Recognition of a HicA family toxin by an antibody Fv

The target is a bacterial HicA family toxin of a type II toxin-antitoxin system: MKLPRSLSGADLVAALKRLGYQQTRQAGSHVRMTLSFPRQAHLTVPLARAIPTGTLAALIKDAATHLDTTVEDVLSKIR

The starting antibody Fv is: VH: EVQLLESGPELVRLGASVKVSCKASGYSFTDYTIYWVKQSHGKSLEWIGYINTEDGVTSYNQKFKGKATLTVDKSSSTAFMHLNSLTSEDSAVYYCARPDEDESTKLYLGYWGQGTSVTVSS VL: DIVMTQAAPSVPVTPGESVSISCRSSKSEFDSLVIMYWYWFLQRPGQSPQLLIYRDEPGTSGVPDRFSGSGSGTAFTLRISKVEAEDVGVYYCMQVGGGLMTFGGGTKLDVK

The predicted pose of the binder on its target:
Amino acid sequence: MKLPRSLSGADLVAALKRLGYQQTRQAGSHVRMTLSFPRQAHLTVPLARAIPTGTLAALIKDAATHLDTTVEDVLSKIR
Amino acid sequence: EVQLLESGPELVRLGASVKVSCKASGYSFTDYTIYWVKQSHGKSLEWIGYINTEDGVTSYNQKFKGKATLTVDKSSSTAFMHLNSLTSEDSAVYYCARPDEDESTKLYLGYWGQGTSVTVSS
Amino acid sequence: DIVMTQAAPSVPVTPGESVSISCRSSKSEFDSLVIMYWYWFLQRPGQSPQLLIYRDEPGTSGVPDRFSGSGSGTAFTLRISKVEAEDVGVYYCMQVGGGLMTFGGGTKLDVK
């Protein structure tokens, strides 16, 4: 499975909002994204122009767990 | 045992306000979001909104913005729904609910309160 | 703005027969930019709604095998084989997408 290498923090925030996360705080170069359904959870998204691949992989994996779905399903909803 | 216990029936006047409570027990209150659902005459179920019990973040069905306000009191493990400016169309049964926490990967609203009947009279 | 439609407001059935209850969404899960969750609930007379089915799986371990869900895209079906007298009540479909919930109008199972 191949991650997008050029996904910005802003793009990921927008995708997470579509998936049901809400932005609840910004601290400097990071944004806290809060999920309330299906479970309560948080992600911290760096506002980089391009999120490092390892960081992006971890965020996508965590989102899939929070959303009780597959990494592939989450990736299909992210441009 | 997970339980959501709602407050008792309310008979209220047109234009008044009412506050419905939902007391949670048998689990860690701040681990699960509380949902509110309206059931009107007939058979319609309508989602009102939800409140994240950890940080108080809310989301509302657009139809209920300005009508309903959701809050929580963590110290009493209680969620509240406040309805303002009541009309006859607000007469309904109101439920609180939370997602089930299961070791399976399934997601669902598995626990419901018993419902609070609100009757708006002239 | 998703609309969930249960076209049949009531379905009469005789105990021992099988019945299907249909639900349609105005938006296909395949064309959606959100992850969509699908549920069936039963509300017996005088009771709170009870979760029965998540998509094609039982919602809880206590749901009898005679209840099954199917469907994809915009069309979903709850099937009840060998209906029993205690299956009387109103059946609701519900969808969650992007944290937003939408219920169908309900279908009453009228067990004779």
């Amino acid at each position: 499975m191949k991650l997008p290498r050029s996904l910005s923090g802003a793009d990921l925030v927008a995708a997470l909002k579509r998936l049901g996360y809400q932005q609840t705080r910004q601290a400097g170069s990071h944004v806290r994204m809060t999920l309330s359904f299906p479970r309560q959870a948080h992600l911290t998204v760096p506002l980089a122009r391009a999120i490092p691949t390892g960081t992006l992989a971890a965020l996508i994996k965590d989102a899939a767990t929070h959303l009780d779905t597959t990494v592939e399903d989450v990736l299909s909803k992210i441009r | 045992e997970v339980q959501l216990l709602e407050s008792g029936p309310e008979l209220v006047r047109l234009g008044a306000s009412v506050k419905v409570s939902c007391k949670a027990s048998g689990y860690s209150f701040t681990d699960y979001t509380i949902y509110w659902v309206k059931q009107s005459h007939g058979k319609s179920l309508e989602w009102i909104g939800y409140i994240n019990t950890e940080d108080g973040v809310t989301s509302y069905n657009q139809k209920f913005k300005g009508k309903a306000t959701l809050t929580v009191d963590k110290s009493s493990s209680t969620a509240f729904m406040h309805l303002n400016s009541l009309t006859s169309e607000d007469s309904a049964v109101y439920y609180c609910a939370r997602p089930d926490e299961d070791e399976s990967t399934k997601l669902y609203l598995g626990y419901w309160g018993q419902g609070t009947s609100v009757t708006v009279s002239s | 703005d998703i609309v969930m439609t249960q076209a049949a407001p009531s379905v009469p059935v005789t105990p021992g027969e099988s019945v299907s209850i249909s639900c349609r969404s105005s938006k296909s899960e395949f064309d959606s930019l959100v992850i969509m969750y699908w549920y069936w609930f039963l509300q017996r007379p005088g009771q709170s709604p009870q979760l029965l089915i998540y998509r094609d799986e039982p919602g809880t371990s206590g749901v009898p095998d005679r209840f099954s869900g199917s469907g994809s895209g915009t069309a979903f079906t709850l099937r009840i084989s060998k209906v029993e007298a205690e299956d009387v009540g109103v059946y609701y479909c519900m969808q969650v997408g992007g944290g937003l919930m939408t219920f169908g109008g309900g279908t009453k199972l009228d067990v004779k």

Residues are numbered sequentially along each chain. Binder residues are marked VH or VL, and all others belong to the target. Every structure and binding effect described here is computed, and none is measured.

The site centres on the target loop from Ser36 to Gln40. VH Thr33 and VH Tyr35 hydrogen-bond to the backbone of Ser36, while Gln40 finds polar partners that include VH Thr33, VH Asn52 and VH Thr53. The ring of target Phe37 lies among VH Tyr35, VL Tyr37, VL Val96 and VL Met101. On a neighbouring, mostly helical surface, VL Ile35 rests against Leu19, Leu67, Thr69, Asp73 and Lys77, and VL Leu33 and VL Val34 meet Arg18. Each candidate is made from and compared with the working design, the best so far, which at first is the starting Fv.

1. VL S32T is predicted to be neutral. Threonine keeps the hydroxyl and adds a methyl group, but the backbone hydrogen bond to Lys77 disappears, as does the contact of VL Leu33 with Arg18. Among other shifts, the backbone of VH Thr105 gains a hydrogen bond to Arg39, so losses and gains may cancel. The edit is not kept.

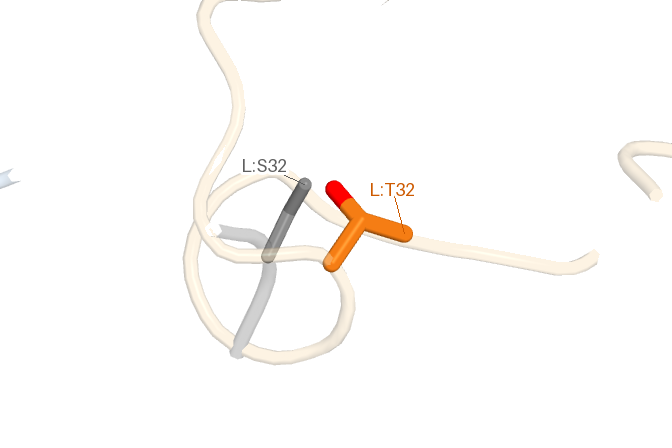
VL S32T, with no target residue near enough to draw; close-ups show the old side chain in gray, the new one in orange and target residues in blue. In every panel, a dashed line is a polar contact in that particular model; the text counts only contacts that most of the models share.

2. VL L33F with VL I35F is predicted to bind far worse. The leucine lies against Arg18, and the isoleucine occupies the patch around Leu19 and Leu67. The candidate cannot be placed reliably on the target, so its new contacts are unknown. Rigid aromatic rings may be too bulky for one or both positions.

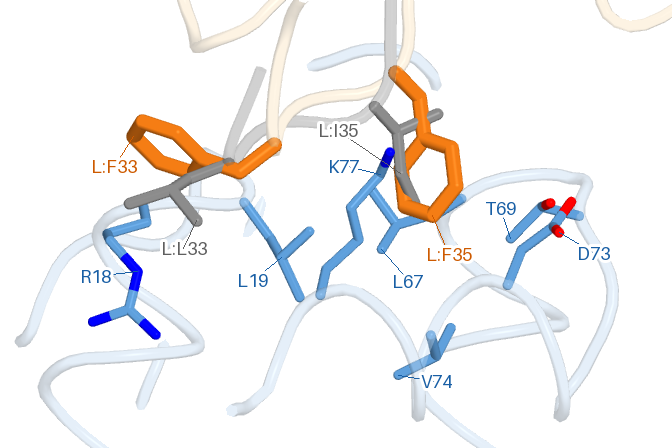
VL L33F and VL I35F with target Arg18, Leu19, Leu67, Thr69, Asp73 and Lys77.

3. VH T33E together with VH L107F ranks far worse. VH Thr33 hydrogen-bonds to both Gln40 and the Ser36 backbone, whereas VH Leu107 has no persistent contact. No dependable model of the new complex emerges. A long, charged glutamate is plausibly a poor substitute for a short hydroxyl-bearing side chain, although the phenylalanine may also contribute.

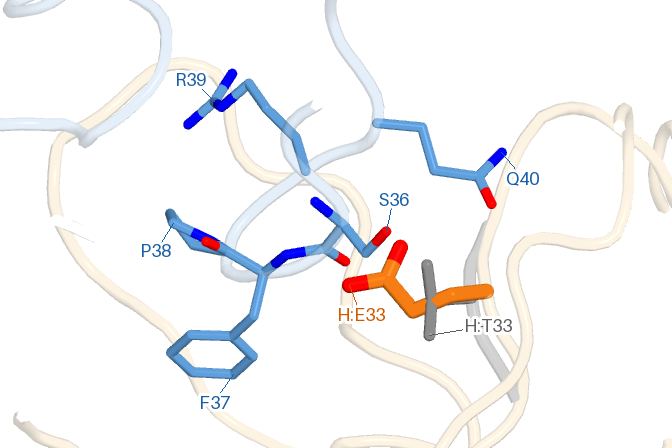
VH T33E, laid onto the working design's pose, beside the target loop from Ser36 to Gln40.

4. On its own, VL L33T is computed to be unfavorable. Leucine can lie along the aliphatic part of Arg18, a role for which threonine is shorter and more polar. Loss of that contact is a reasonable explanation, but the candidate's placement is too uncertain to confirm it.

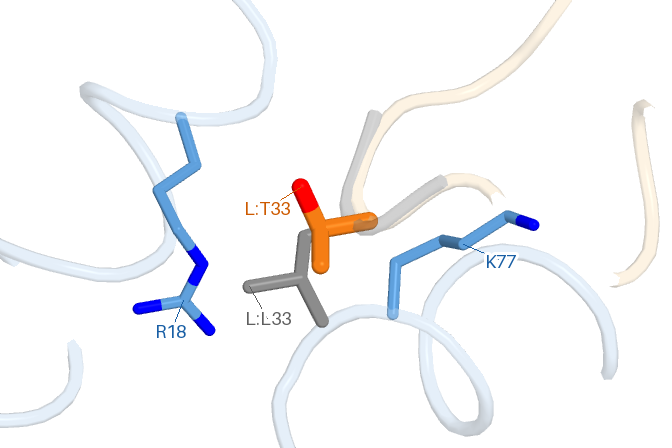
VL L33T near target Arg18 and Lys77.

5. The pair VL I35E and VL G99T is predicted to destabilize the complex severely. The first edit puts a carboxylate where isoleucine meets Leu19, Leu67 and the acidic Asp73, which could bring both a desolvation cost and charge repulsion. The second replaces a glycine with no lasting target contact. Without a trustworthy structure or separate edits, the loss cannot be apportioned.

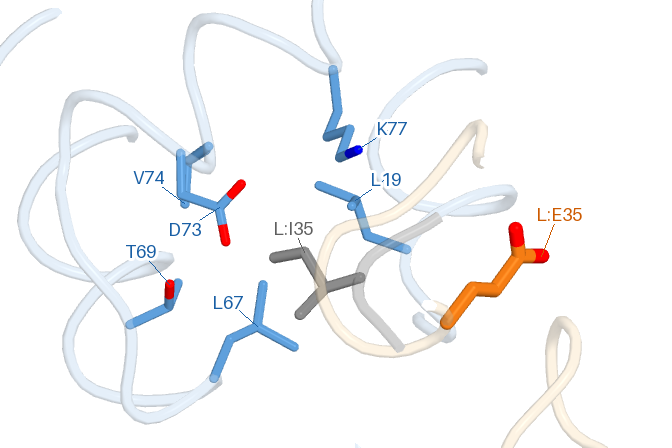
VL I35E, superposed on the working design's pose, with target Leu19, Leu67, Thr69, Asp73 and Lys77.

6. Combining VL L33W and VL Y37F gives a candidate that ranks worse. A large indole replaces the leucine beside Arg18. VL Tyr37, which lies against target Phe37 and Pro38, gives up the hydroxyl available for its hydrogen bond to the Leu67 backbone. The new arrangement is unresolved, and either edit could be responsible.

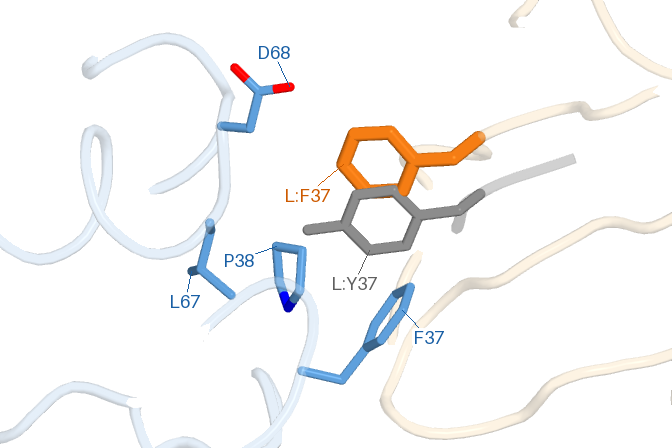
VL Y37F with target Phe37, Pro38, Leu67 and Asp68.

7. VH T53L with VH D55S is predicted to be strongly deleterious. VH Thr53 hydrogen-bonds to Gln40 through both backbone and side chain, while VH Asp55 only grazes Thr24 and Thr34. Leucine cannot supply the side-chain bond, which suggests a weakened network around Gln40, though the prediction yields no firm geometry to check.

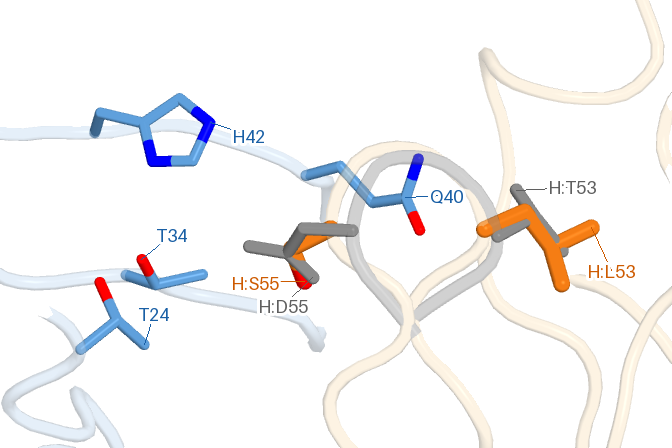
VH T53L and VH D55S, laid onto the working design's pose, with target Thr24, Thr34, Gln40 and His42.

8. VL M101I is predicted to bind worse. Methionine reaches target Phe37, but isoleucine makes no sustained contact, and VL Val34 also loses touch with Arg18. Both side chains are hydrophobic, so the difference probably lies in shape: the flexible, unbranched methionine extends where a β-branched residue cannot.

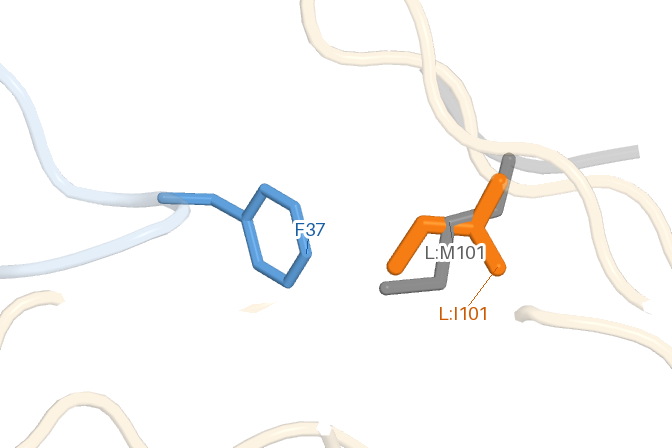
VL M101I beside target Phe37.

9. VH Y35R and VL G98R together are computed to be highly unfavorable. The tyrosine hydrogen-bonds to the Ser36 backbone and flanks target Phe37, and the glycine skims Arg18, Leu19 and Gly20. No reliable binding mode is found. Arginine may be a poor replacement for the ring at the first position, and may bring crowding or repulsion near Arg18 at the second.

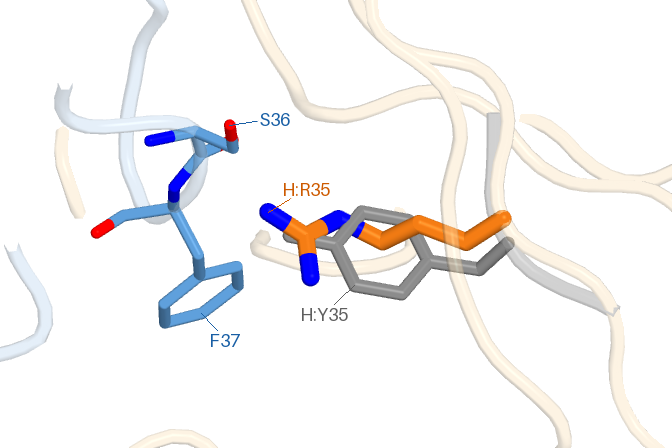
VH Y35R, superposed on the working design's pose, with target Ser36 and Phe37.

10. VH E101Y is predicted to bind better. The glutamate has no steady partner, whereas tyrosine lies against Arg39 and hydrogen-bonds to the backbone of Gln40. An aromatic ring suits the long side chain and flat guanidinium of arginine, which may explain the gain. Elsewhere, VL Tyr54 gains a hydrogen bond to Asp68, the backbone bond to Lys77 passes from VL Ser32 to VL Asp31, and VL Val34 leaves Arg18. This candidate becomes the working design.

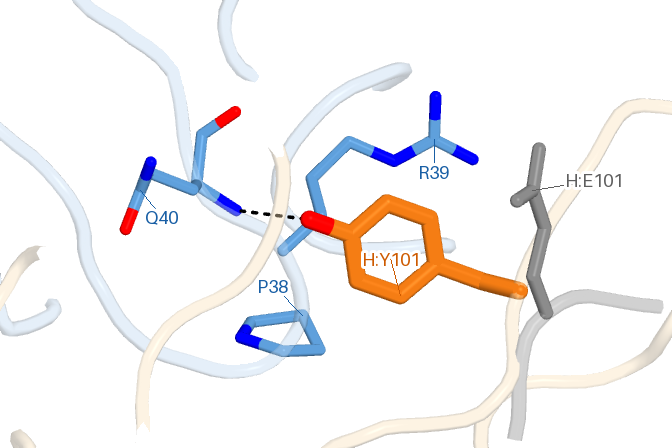
VH E101Y with target Pro38, Arg39 and Gln40.

11. With VL S32G and VL I35V, the candidate ranks far worse. The serine's contact with Ser76 and Lys77 is marginal, but the isoleucine covers the Leu19 and Leu67 patch, and neither replacement stays in contact with the target. VL Leu33 also leaves Arg18, and VL Tyr37 leaves target Phe37 and Pro38. A shorter side chain, a more flexible backbone, or both appear to loosen this whole VL loop.

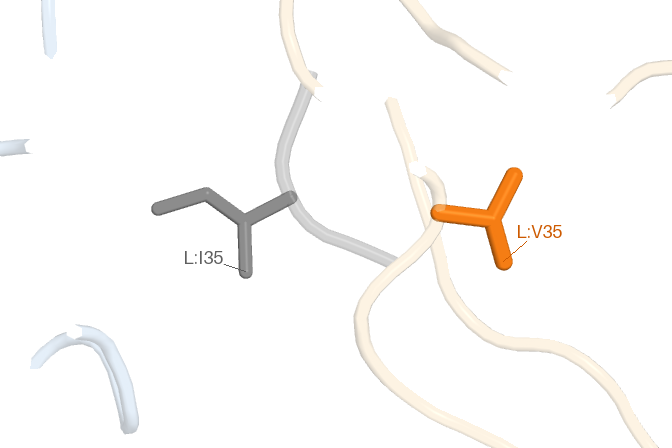
VL I35V, with the earlier binder laid onto the new pose and no target residue close enough to draw.

12. VH N52I combined with VL Y37F is predicted to stabilize the complex. Isoleucine gives up the asparagine's hydrogen bond to Gln40 but spreads across Gln22, Thr34 and Gln40. Nearby, VH Asp55 meets Thr24, VH Val57 meets Gln22, and VH Tyr50 hydrogen-bonds to Ser36. VL Phe37 loses the bond to the Leu67 backbone while retaining contact with target Phe37, Pro38 and Leu67. Broader packing on the target's strands may outweigh the lost bonds, although neither edit is tested alone. Both pass into the working design.

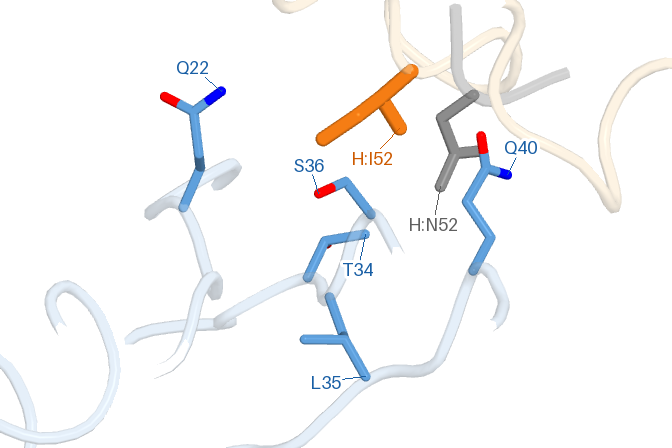
VH N52I with target Gln22, Thr34, Leu35, Ser36 and Gln40.

13. VH D31W with VH D55G is predicted to be deleterious. Tryptophan, despite its size, only brushes Gln40, as the aspartate does. Glycine removes the contact of VH Asp55 with Thr24, and a backbone hydrogen bond between VL Val34 and Lys77 also disappears. The pair seems to surrender contact without adding any in return.

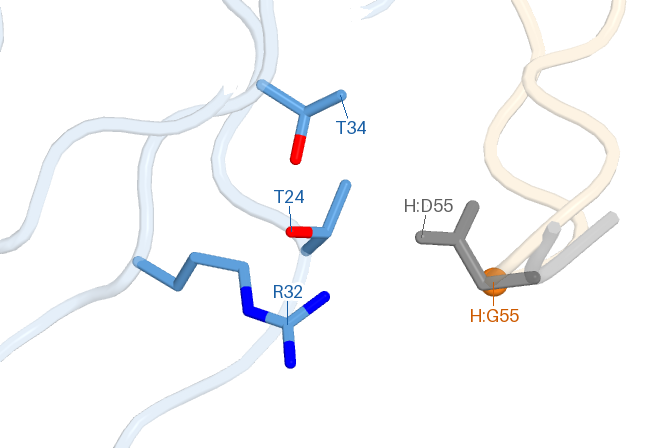
VH D55G near target Thr24, Arg32 and Thr34.

14. The candidate bearing VH S59N and VL I35K is predicted to bind far worse. Asparagine, like serine, stays at the fringe of Gln22. Lysine keeps the isoleucine's contact with Thr69 but loses that with Asp73, forming no salt bridge despite the opposite charges. Contacts with Ser36, Gln22 and Lys77 lapse elsewhere, though VH Leu107 reaches Pro38. A charge on a partly hydrophobic patch is the likelier cause, but the edits are not separated.

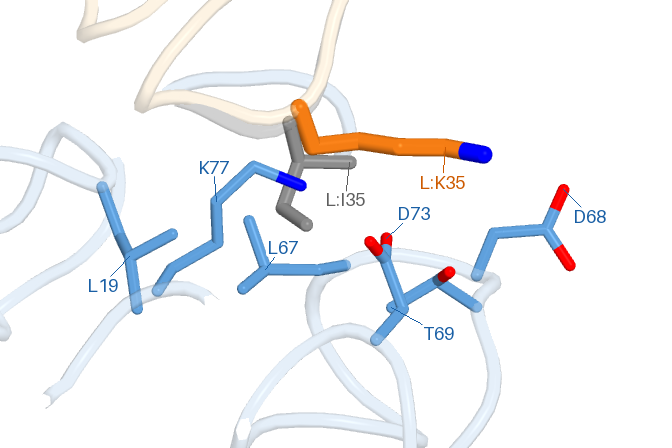
VL I35K with target Leu19, Leu67, Asp68, Thr69, Asp73 and Lys77.

15. VL G98A ranks about the same as the working design. Alanine, like glycine, makes only glancing contact with Arg18, Leu19 and Gly20, so there appears to be room for a methyl group but little reward. A hydrogen bond to Ser36 shifts from VH Tyr50 to VH Tyr35, and added contacts with Leu67 and Asp68 bring no net predicted gain. Glycine is retained.

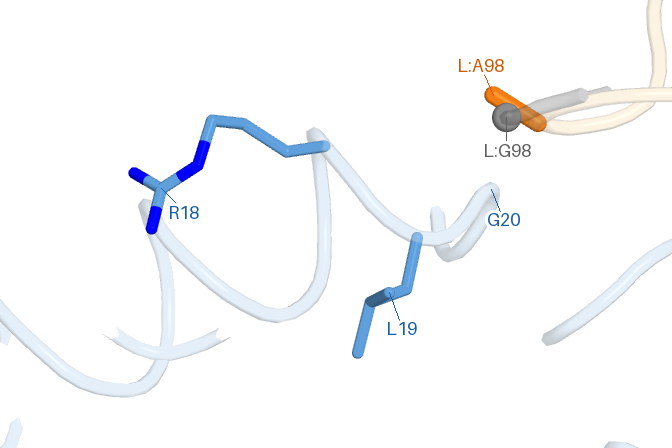
VL G98A beside target Arg18, Leu19 and Gly20.

16. VH S59R is computed to make little difference. The longer arginine rests against Gln22, which serine scarcely reaches. VL Ile35 gains contact with Leu67, while VL Val34 loses its backbone hydrogen bond to Lys77. These changes may offset one another, and the working design is unchanged.

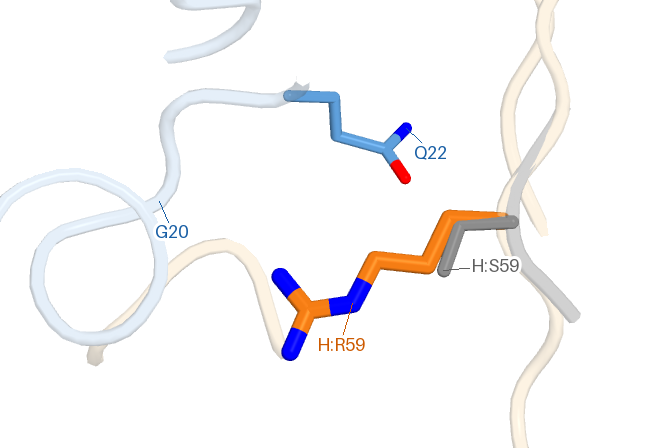
VH S59R near target Gly20 and Gln22.

17. VH D100N with VH Y101L is predicted to be beneficial. The aspartate has no regular contact, whereas asparagine, whose amide can donate a hydrogen bond, bonds to the Ser36 backbone and sits against Pro38. Leucine preserves the tyrosine's contact with Arg39 and adds a backbone-to-backbone hydrogen bond with Pro38. Closer pairing with the target loop plausibly outweighs the lost contact between VH Tyr35 and target Phe37. The credit belongs to the pair, and both edits are carried forward.

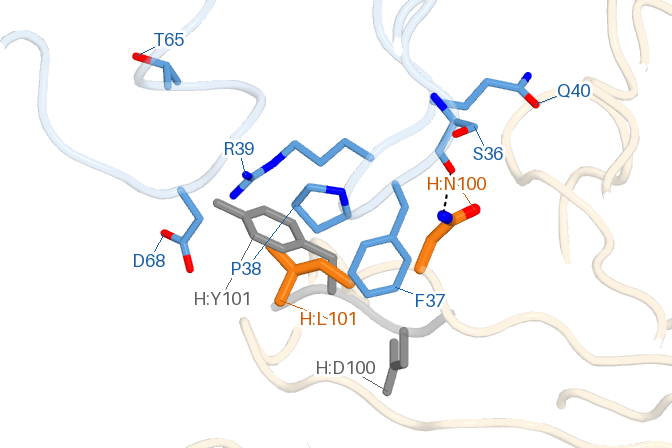
VH D100N and VH Y101L with the target loop from Ser36 to Gln40, and with Thr65 and Asp68.

18. VL G99N is predicted to destabilize the complex greatly. Glycine lightly touches Gly20 and Ser36, and asparagine is just as peripheral at Lys17 and Gly20, so local contacts explain little. Farther away, VH Thr33 loses its bond to the Ser36 backbone, VH Asn100 leaves Pro38, and VH Glu103 loses a salt bridge with Arg39, despite gains at target Phe37 and Gln22. Glycine's small size or backbone freedom may help the Fv seat against the loop. The edit is discarded.

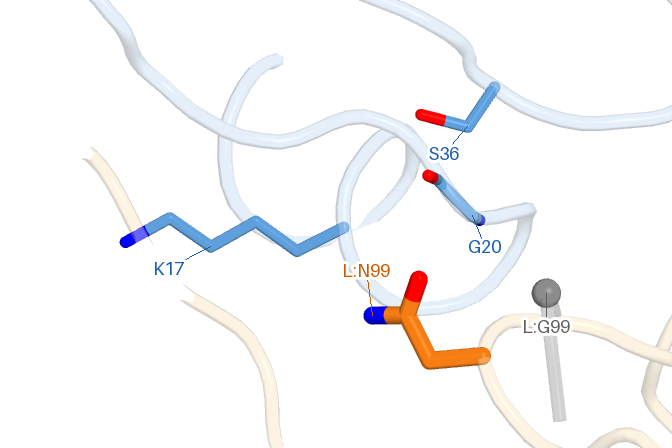
VL G99N with target Lys17, Gly20 and Ser36.

The best design overall is candidate 17, which is predicted to bind far better than the starting Fv. It carries VH N52I, VH D100N, VH E101L (by way of tyrosine) and VL Y37F, and its interface is modelled with confidence.

Its sequence is: VH: EVQLLESGPELVRLGASVKVSCKASGYSFTDYTIYWVKQSHGKSLEWIGYIITEDGVTSYNQKFKGKATLTVDKSSSTAFMHLNSLTSEDSAVYYCARPNLDESTKLYLGYWGQGTSVTVSS VL: DIVMTQAAPSVPVTPGESVSISCRSSKSEFDSLVIMFWYWFLQRPGQSPQLLIYRDEPGTSGVPDRFSGSGSGTAFTLRISKVEAEDVGVYYCMQVGGGLMTFGGGTKLDVK

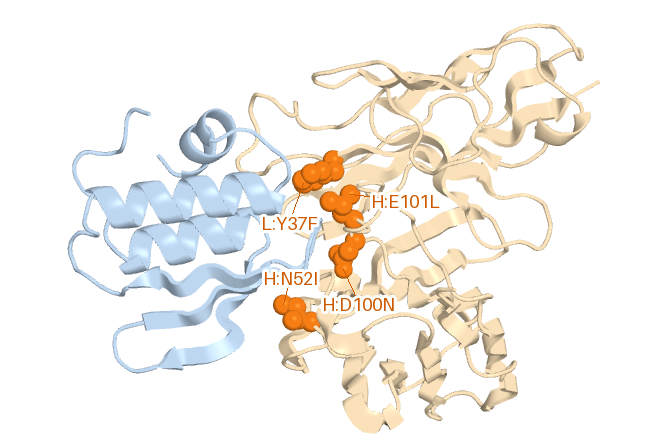
The whole final complex, with the target in pale blue, the binder in pale orange and the side chains that differ from the start as orange spheres.

Against this target, the predictions favor a binder that follows the loop from Ser36 to Gln40 closely. Small, neutral hydrogen-bonding residues suit it, as at VH Thr33, VH Thr53 and VH Asn100. Arg39 is met by a sizeable uncharged side chain at VH 101, either tyrosine or leucine, while VH Glu103 supplies the opposite charge. Target Phe37 and Pro38 take aromatic and aliphatic neighbours, including VH Tyr108, VL Phe37, VL Tyr39 and VL Val96, and methionine is preferred to isoleucine at VL 101.

On either side of the loop, the predictions favor medium-sized aliphatic residues: VH Ile52 against Gln22 and Thr34, VL Leu33 against Arg18, and VL Ile35 on the helical patch around Leu19. Every candidate that makes VL 35 aromatic, smaller or charged ranks far worse, although each also carries a second edit.

The clearest changes to avoid are threonine at VL 33, isoleucine at VL 101 and, above all, asparagine in place of VL Gly99, each predicted to be deleterious alone. Paired edits also caution against charged residues at VH 33 and VH 35. Extra bulk at the rim, such as alanine at VL 98 or arginine at VH 59, is tolerated but offers no predicted advantage.